# Designing a minibinder against pyridoxamine 5'-phosphate oxidase

The target is pyridoxamine 5'-phosphate oxidase from the Terrabacteria group.

Target sequence: MNDPRLQTDRNVWLATVRPNGKPHLIPIWFVWHTEKFYICTEGKSVKIKNLKANPLVSISLEDGNKPVIAEGTATLIERPYPDDVAALFQQKYNWNINNVDTEGSYTVLIEIAPQKWLNWQS

Starting binder sequence: SEERIYVIRRLLSILFNVVDAKEEGLIDEEEIEETRERLIRIVKRYLRENPEERDPFLLEILRMLEEGVDLKEIYERLAEEGIEGPV

A model of the two together, with the target as the first chain:
Amino acid sequence: MNDPRLQTDRNVWLATVRPNGKPHLIPIWFVWHTEKFYICTEGKSVKIKNLKANPLVSISLEDGNKPVIAEGTATLIERPYPDDVAALFQQKYNWNINNVDTEGSYTVLIEIAPQKWLNWQS
Amino acid sequence: SEERIYVIRRLLSILFNVVDAKEEGLIDEEEIEETRERLIRIVKRYLRENPEERDPFLLEILRMLEEGVDLKEIYERLAEEGIEGPV
């Protein structure tokens, strides 16, 4: 996938599935790297609970008029996070995701491998 | 300041996720109190590292945290600042 918005959009919409089948949908910061989405987030969250039980996701860029939508699977990574991914979060958001302070924040990196793209070109 | 924006985004993210998880029954009161203590440390660290700003809004947030105000109310108060960030 080679849409420049994968570099420039600030958020994706991330859909995960609760154990009871109810969808959960939230906006979240991401980087696109090596044909994968990366998201750094709180370990104590509904999205991480969902992904531990069911790794299937849907993920969409922001513009519904020019949709970029992927379906895929998530892998959960703990620190230390890959240096190249961390550098991209630093470049895009001025955020050092490998900064481990006494507060224990953002303890999971979600790696999403797309398996199917649902693109509507208008 | 940019650092102020990022600390508020971080607080909003933590609060959103813990309130969402509590309402789902995924975490208990002990975990809520651990999160409160963590939020207090985050705000205190920011204020200590940025003494020249003397931010009255973050001082209000700190007071609410220390007084045991419900975390959902604190989230709502923080969200009124209108700073966007990831959840």

Every structure here is a model, and every binding outcome is a prediction rather than a measurement.

## 1. Candidate N17L

N17, on the binder's first helix, lies against target E42 and S45 and hydrogen-bonds to target K47. The predicted verdict on N17L is a large loss. The model finds no reliable placement for the binder, probably because leucine, though similar in size, cannot supply the hydrogen bond in this polar spot. The starting design remains the baseline.

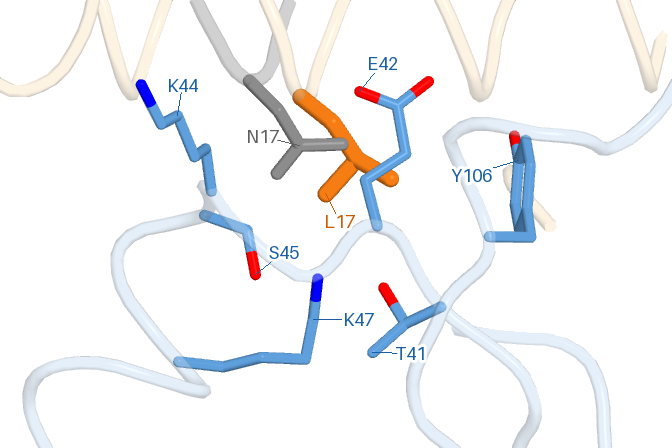
N17L is shown with the old side chain in gray, the new one in orange and target residues, including E42, S45 and K47, in blue. Each close-up shows one of several predicted models, with close polar atoms joined by dashes; a bond that most other predictions lack is treated as absent in the text.

## 2. Candidate A21L

Binder A21, a turn further along helix 1, only grazes target V46. What A21L does to predicted binding, relative to the baseline, is improve it greatly. Leucine nestles against target K44, S45, V46 and K49, while binder E24 and L26 give up their contacts with V46. The larger side chain likely fills space that alanine leaves open, covering the valine and the hydrocarbon stems of the lysines. This candidate becomes the baseline.

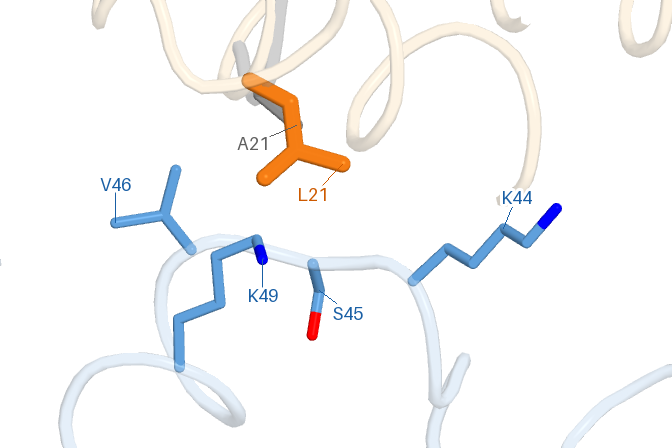
A21L is shown with target K44, S45, V46 and K49.

## 3. Candidate R10N

Binder R10, on helix 1, forms a salt bridge with target D101 and a hydrogen bond with target S105. The computed effect of R10N on binding is essentially null. Asparagine keeps the S105 bond and leans on target Y106, which may offset the missing salt bridge. The baseline keeps R10.

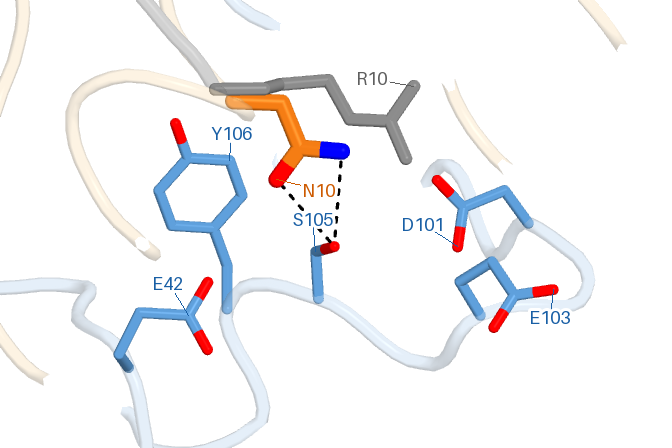
R10N is shown with target residues including D101, S105 and Y106.

## 4. Candidate E24A

Binder E24, at the end of helix 1, rests against target R18 and forms a salt bridge with it. E24A, when placed in the baseline, leaves predicted binding about where it was. Alanine merely brushes target V46, so the lost ion pair seems to be worth little, as is common where water competes for the charges. The swap is not kept.

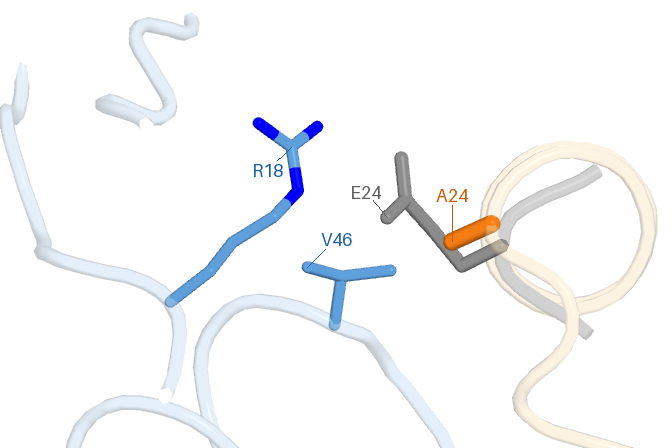
E24A is shown with target R18 and V46.

## 5. Candidate R38E

Binder R38, on helix 2, forms a salt bridge with target E42 and hydrogen-bonds to a target loop, at S105 and the backbone of E103 and G104. The predicted verdict on R38E is a loss. Glutamate makes only a glancing contact with S105. A negative side chain is probably ill suited to this acidic patch, and it cannot donate hydrogen bonds as arginine does. R38 stays.

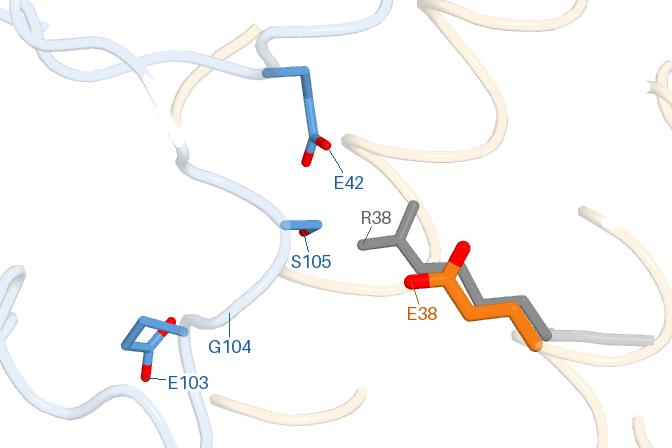
R38E is shown with target E42, E103, G104 and S105.

## 6. Candidate D20N

Binder D20, on helix 1, hydrogen-bonds to target H24 and sits against target V46. What D20N does to modelled binding is reduce it sharply. No dependable bound arrangement emerges. Since asparagine has nearly the shape of aspartate, the likely cause is the loss of the negative charge, or of an oxygen that accepts the bond from H24. The baseline is unchanged.

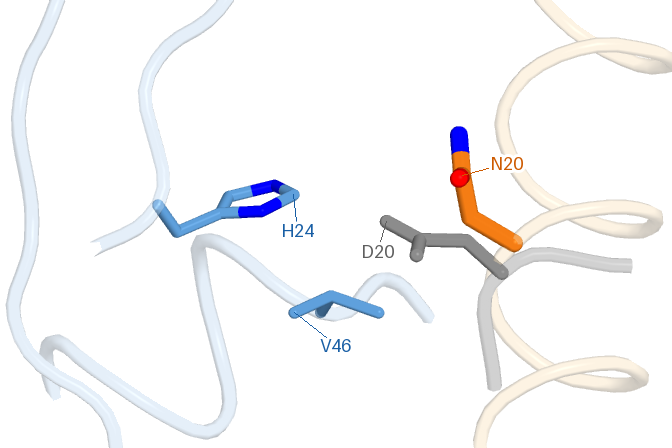
D20N is shown with target H24 and V46.

## 7. Candidate P86V

P86, in the binder's terminal loop, tucks against target W29, W95 and Y106. The computed effect of P86V on binding is strongly unfavorable. The binder shifts, and valine only skims target N11, P27 and W29. Proline's ring fits well against aromatic faces and restrains the backbone, and valine probably replaces neither function. P86 is retained.

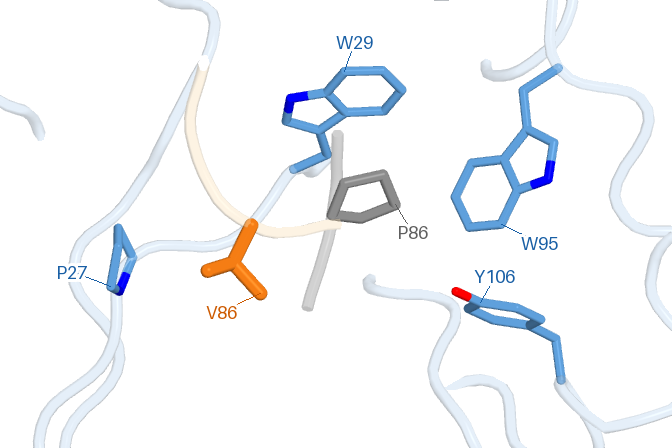
P86V is shown with target P27, W29, W95 and Y106.

## 8. Candidate R41L

Binder R41, on helix 2, lies along target E103 and pairs with its charge. R41L, when placed in the baseline, shifts predicted binding far in the unfavorable direction. Leucine finds no lasting contact with the target, and binder R10 loses its bonds to target D101 and S105. The arginine may help hold this acidic target loop against both helices, which would explain why its salt bridge matters more than that of binder E24. R41 stays.

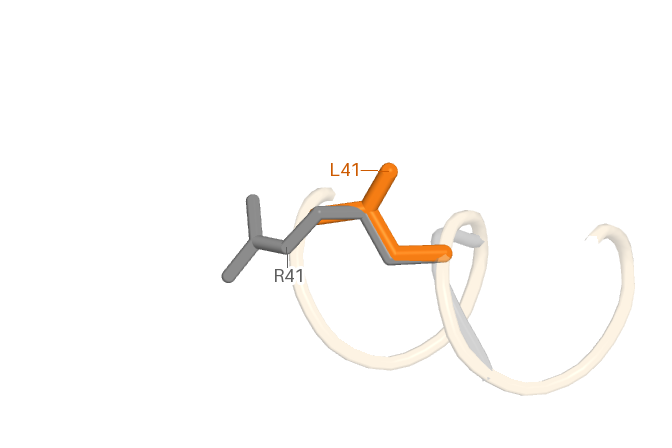
R41L is shown with the old binder laid onto the new pose and no target residue near enough to draw.

## 9. Candidate N17R

Binder N17 touches target E42 and S45 and bonds to target K47. The predicted verdict on N17R is a large loss. As with leucine, the model cannot settle on a placement. Arginine can form hydrogen bonds, but it is long and brings positive charge near K47, so the two swaps together suggest a need for a compact polar group that can accept a bond. N17 is retained.

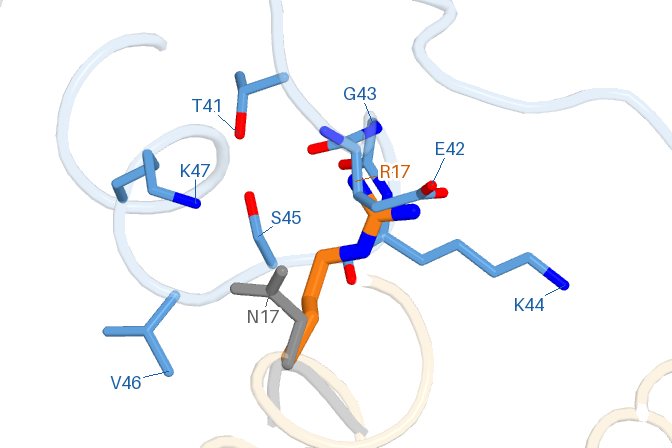
N17R is laid onto the earlier design's pose, among target residues including E42, S45 and K47.

## 10. Candidate P86Y

Binder P86 meets the aromatic rings of target W29, W95 and Y106. What P86Y does to predicted binding is weaken it greatly. The binder again moves, leaving tyrosine in faint contact with target N11 alone. With both a branched and an aromatic replacement faring poorly, the site appears to favor proline's particular shape and stiffness. The swap is discarded.

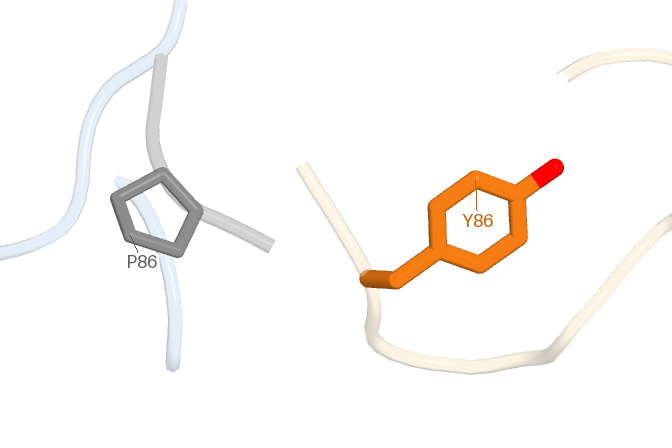
P86Y is shown with the old binder superimposed on the new pose and no target residue within drawing range.

## 11. Candidate G85A

G85, in the binder's terminal loop, makes only light contact with target W29. The computed effect of G85A on binding is favorable. Alanine touches W29 just as lightly, so its own contacts do not explain the gain. Elsewhere, binder R9 gains a hydrogen bond to the backbone of target Y93, and binder S13 gains one to target Y106. Replacing the flexible glycine may steady the loop beside P86. The baseline now carries A21L+G85A.

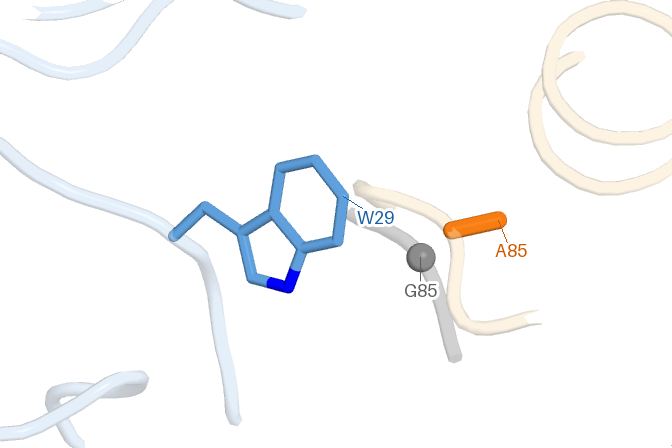
G85A is shown with target W29.

## 12. Candidate R9Y

Binder R9, on helix 1, rests on target W29 and hydrogen-bonds to the backbone of target Y93, while its own backbone bonds to target Y106. R9Y, when placed in the baseline, lowers predicted binding steeply. Tyrosine still meets W29, but both hydrogen bonds disappear and the binder shifts. Covering the tryptophan is apparently not enough without arginine's long reach and bond-donating tip. R9 stays.

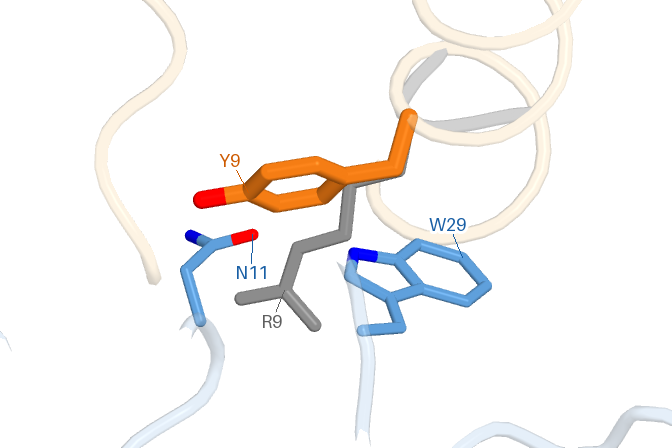
R9Y is shown with target N11 and W29, the old binder laid onto the new pose.

## 13. Candidate D20E

Binder D20 bonds to target H24 and lies against target V46. The predicted verdict on D20E is a gain. Glutamate has the same two partners, so the contacts alone do not account for the difference. It keeps the carboxylate that D20N removes, and its extra methylene may let it reach H24 with better geometry. The baseline becomes A21L+G85A+D20E.

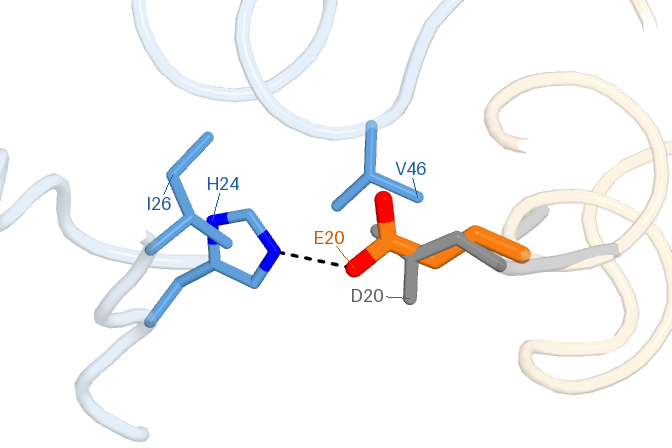
D20E is shown with target H24, I26 and V46.

## 14. Candidate Y6R

Binder Y6, early in helix 1, leans against target W95. What Y6R does to modelled binding, relative to the baseline, is reduce it severely. Arginine holds no stable contact with the target, and binder R10 loses its bonds to target D101 and S105, although binder R45 picks up a salt bridge to D101. Loss of packing between aromatic rings is the likely cause. Y6 is retained.

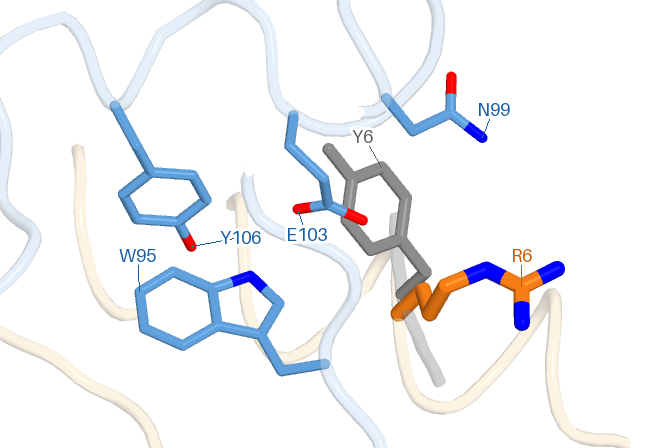
Y6R is shown with target W95, N99, E103 and Y106.

## 15. Candidate R9A

In the current baseline, binder R9 lies on target W29, bonds to the backbone of target Y93 and N94, and links to target Y106 through its own backbone. The computed effect of R9A on binding is strongly unfavorable. Alanine keeps only the W29 contact. A small and a large replacement both preserve that contact and both fare badly, which points to the hydrogen bonds as arginine's main contribution. The baseline is unchanged.

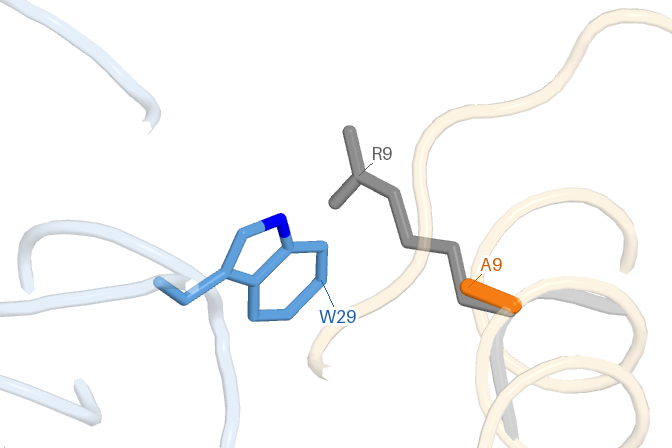
R9A is shown with target W29, the old binder superimposed on the new pose.

## 16. Candidate R38K

Binder R38 pairs with the charge of target E42, rests on target E103 and bonds to the backbone of E103 and G104. R38K, when placed in the baseline, shifts predicted binding unfavorably. Lysine preserves the loop contacts but not the salt bridge to E42. R38E also lacks that bridge, suggesting that arginine's broad guanidinium group is needed to engage E42 and the loop at once. R38 stays.

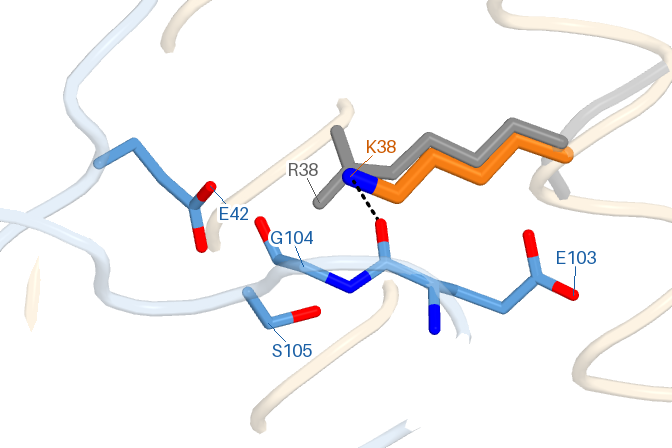
R38K is shown with target E42, E103, G104 and S105.

## 17. Candidate Y6I

Binder Y6 sits against target W95. The predicted verdict on Y6I is a loss. Isoleucine leaves W95 and only brushes target T102 and E103, while binder R10 again loses its bonds to target D101 and S105. The penalty is milder than with arginine, but hydrophobicity alone does not seem to replace the reach and flat face of the ring. The baseline keeps Y6.

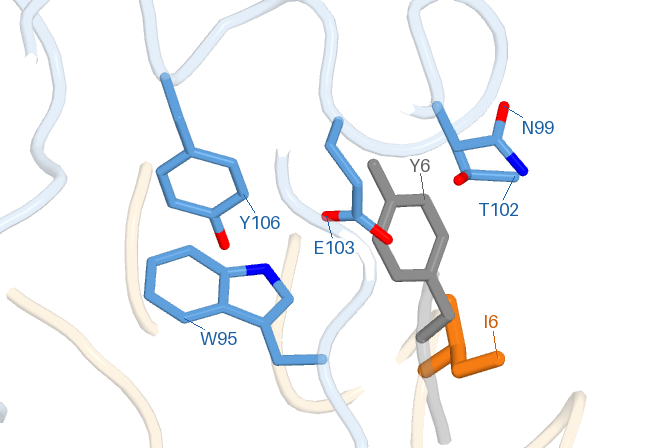
Y6I is shown with target residues including W95, T102 and E103.

## The final design and what the target favors

The best design carries D20E+A21L+G85A. It is predicted to bind far better than the starting design, and its interface is modelled with confidence.

Final binder sequence: SEERIYVIRRLLSILFNVVELKEEGLIDEEEIEETRERLIRIVKRYLRENPEERDPFLLEILRMLEEGVDLKEIYERLAEEGIEAPV

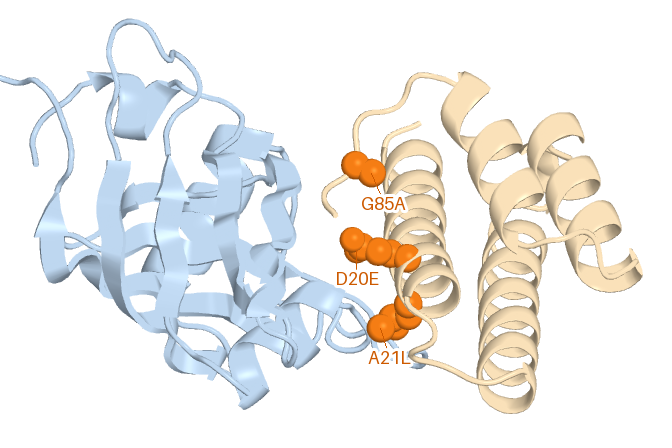
The whole final complex is shown with the target in pale blue, the binder in pale orange and the side chains that differ from the start as orange spheres.

On binder helix 1, the predictions favor an aromatic ring at position 6 against target W95, arginine at 9 for the backbone of target Y93 and N94, and a compact polar asparagine at 17 for target K47. Position 20 does best with a carboxylate facing target H24, preferably glutamate, and position 21 with a hydrophobic side chain such as leucine over target V46 and its neighbors. Positions 10 and 24 look more forgiving, each tolerating the one swap tried.

On binder helix 2, the predictions favor arginines at 38 and 41, facing target E42 and E103. In the binder's tail, they favor alanine over glycine at 85, and proline at 86 against target W29, W95 and Y106.

The changes to avoid, by these predictions, are removing the charge at binder position 20 or 41, reversing it at 38, placing a greasy or long basic residue at 17, and giving up the hydrogen bonds at 9 or the rings at 6 and 86. Even a conservative swap such as R38K can cost predicted binding when it keeps only some of the original partners.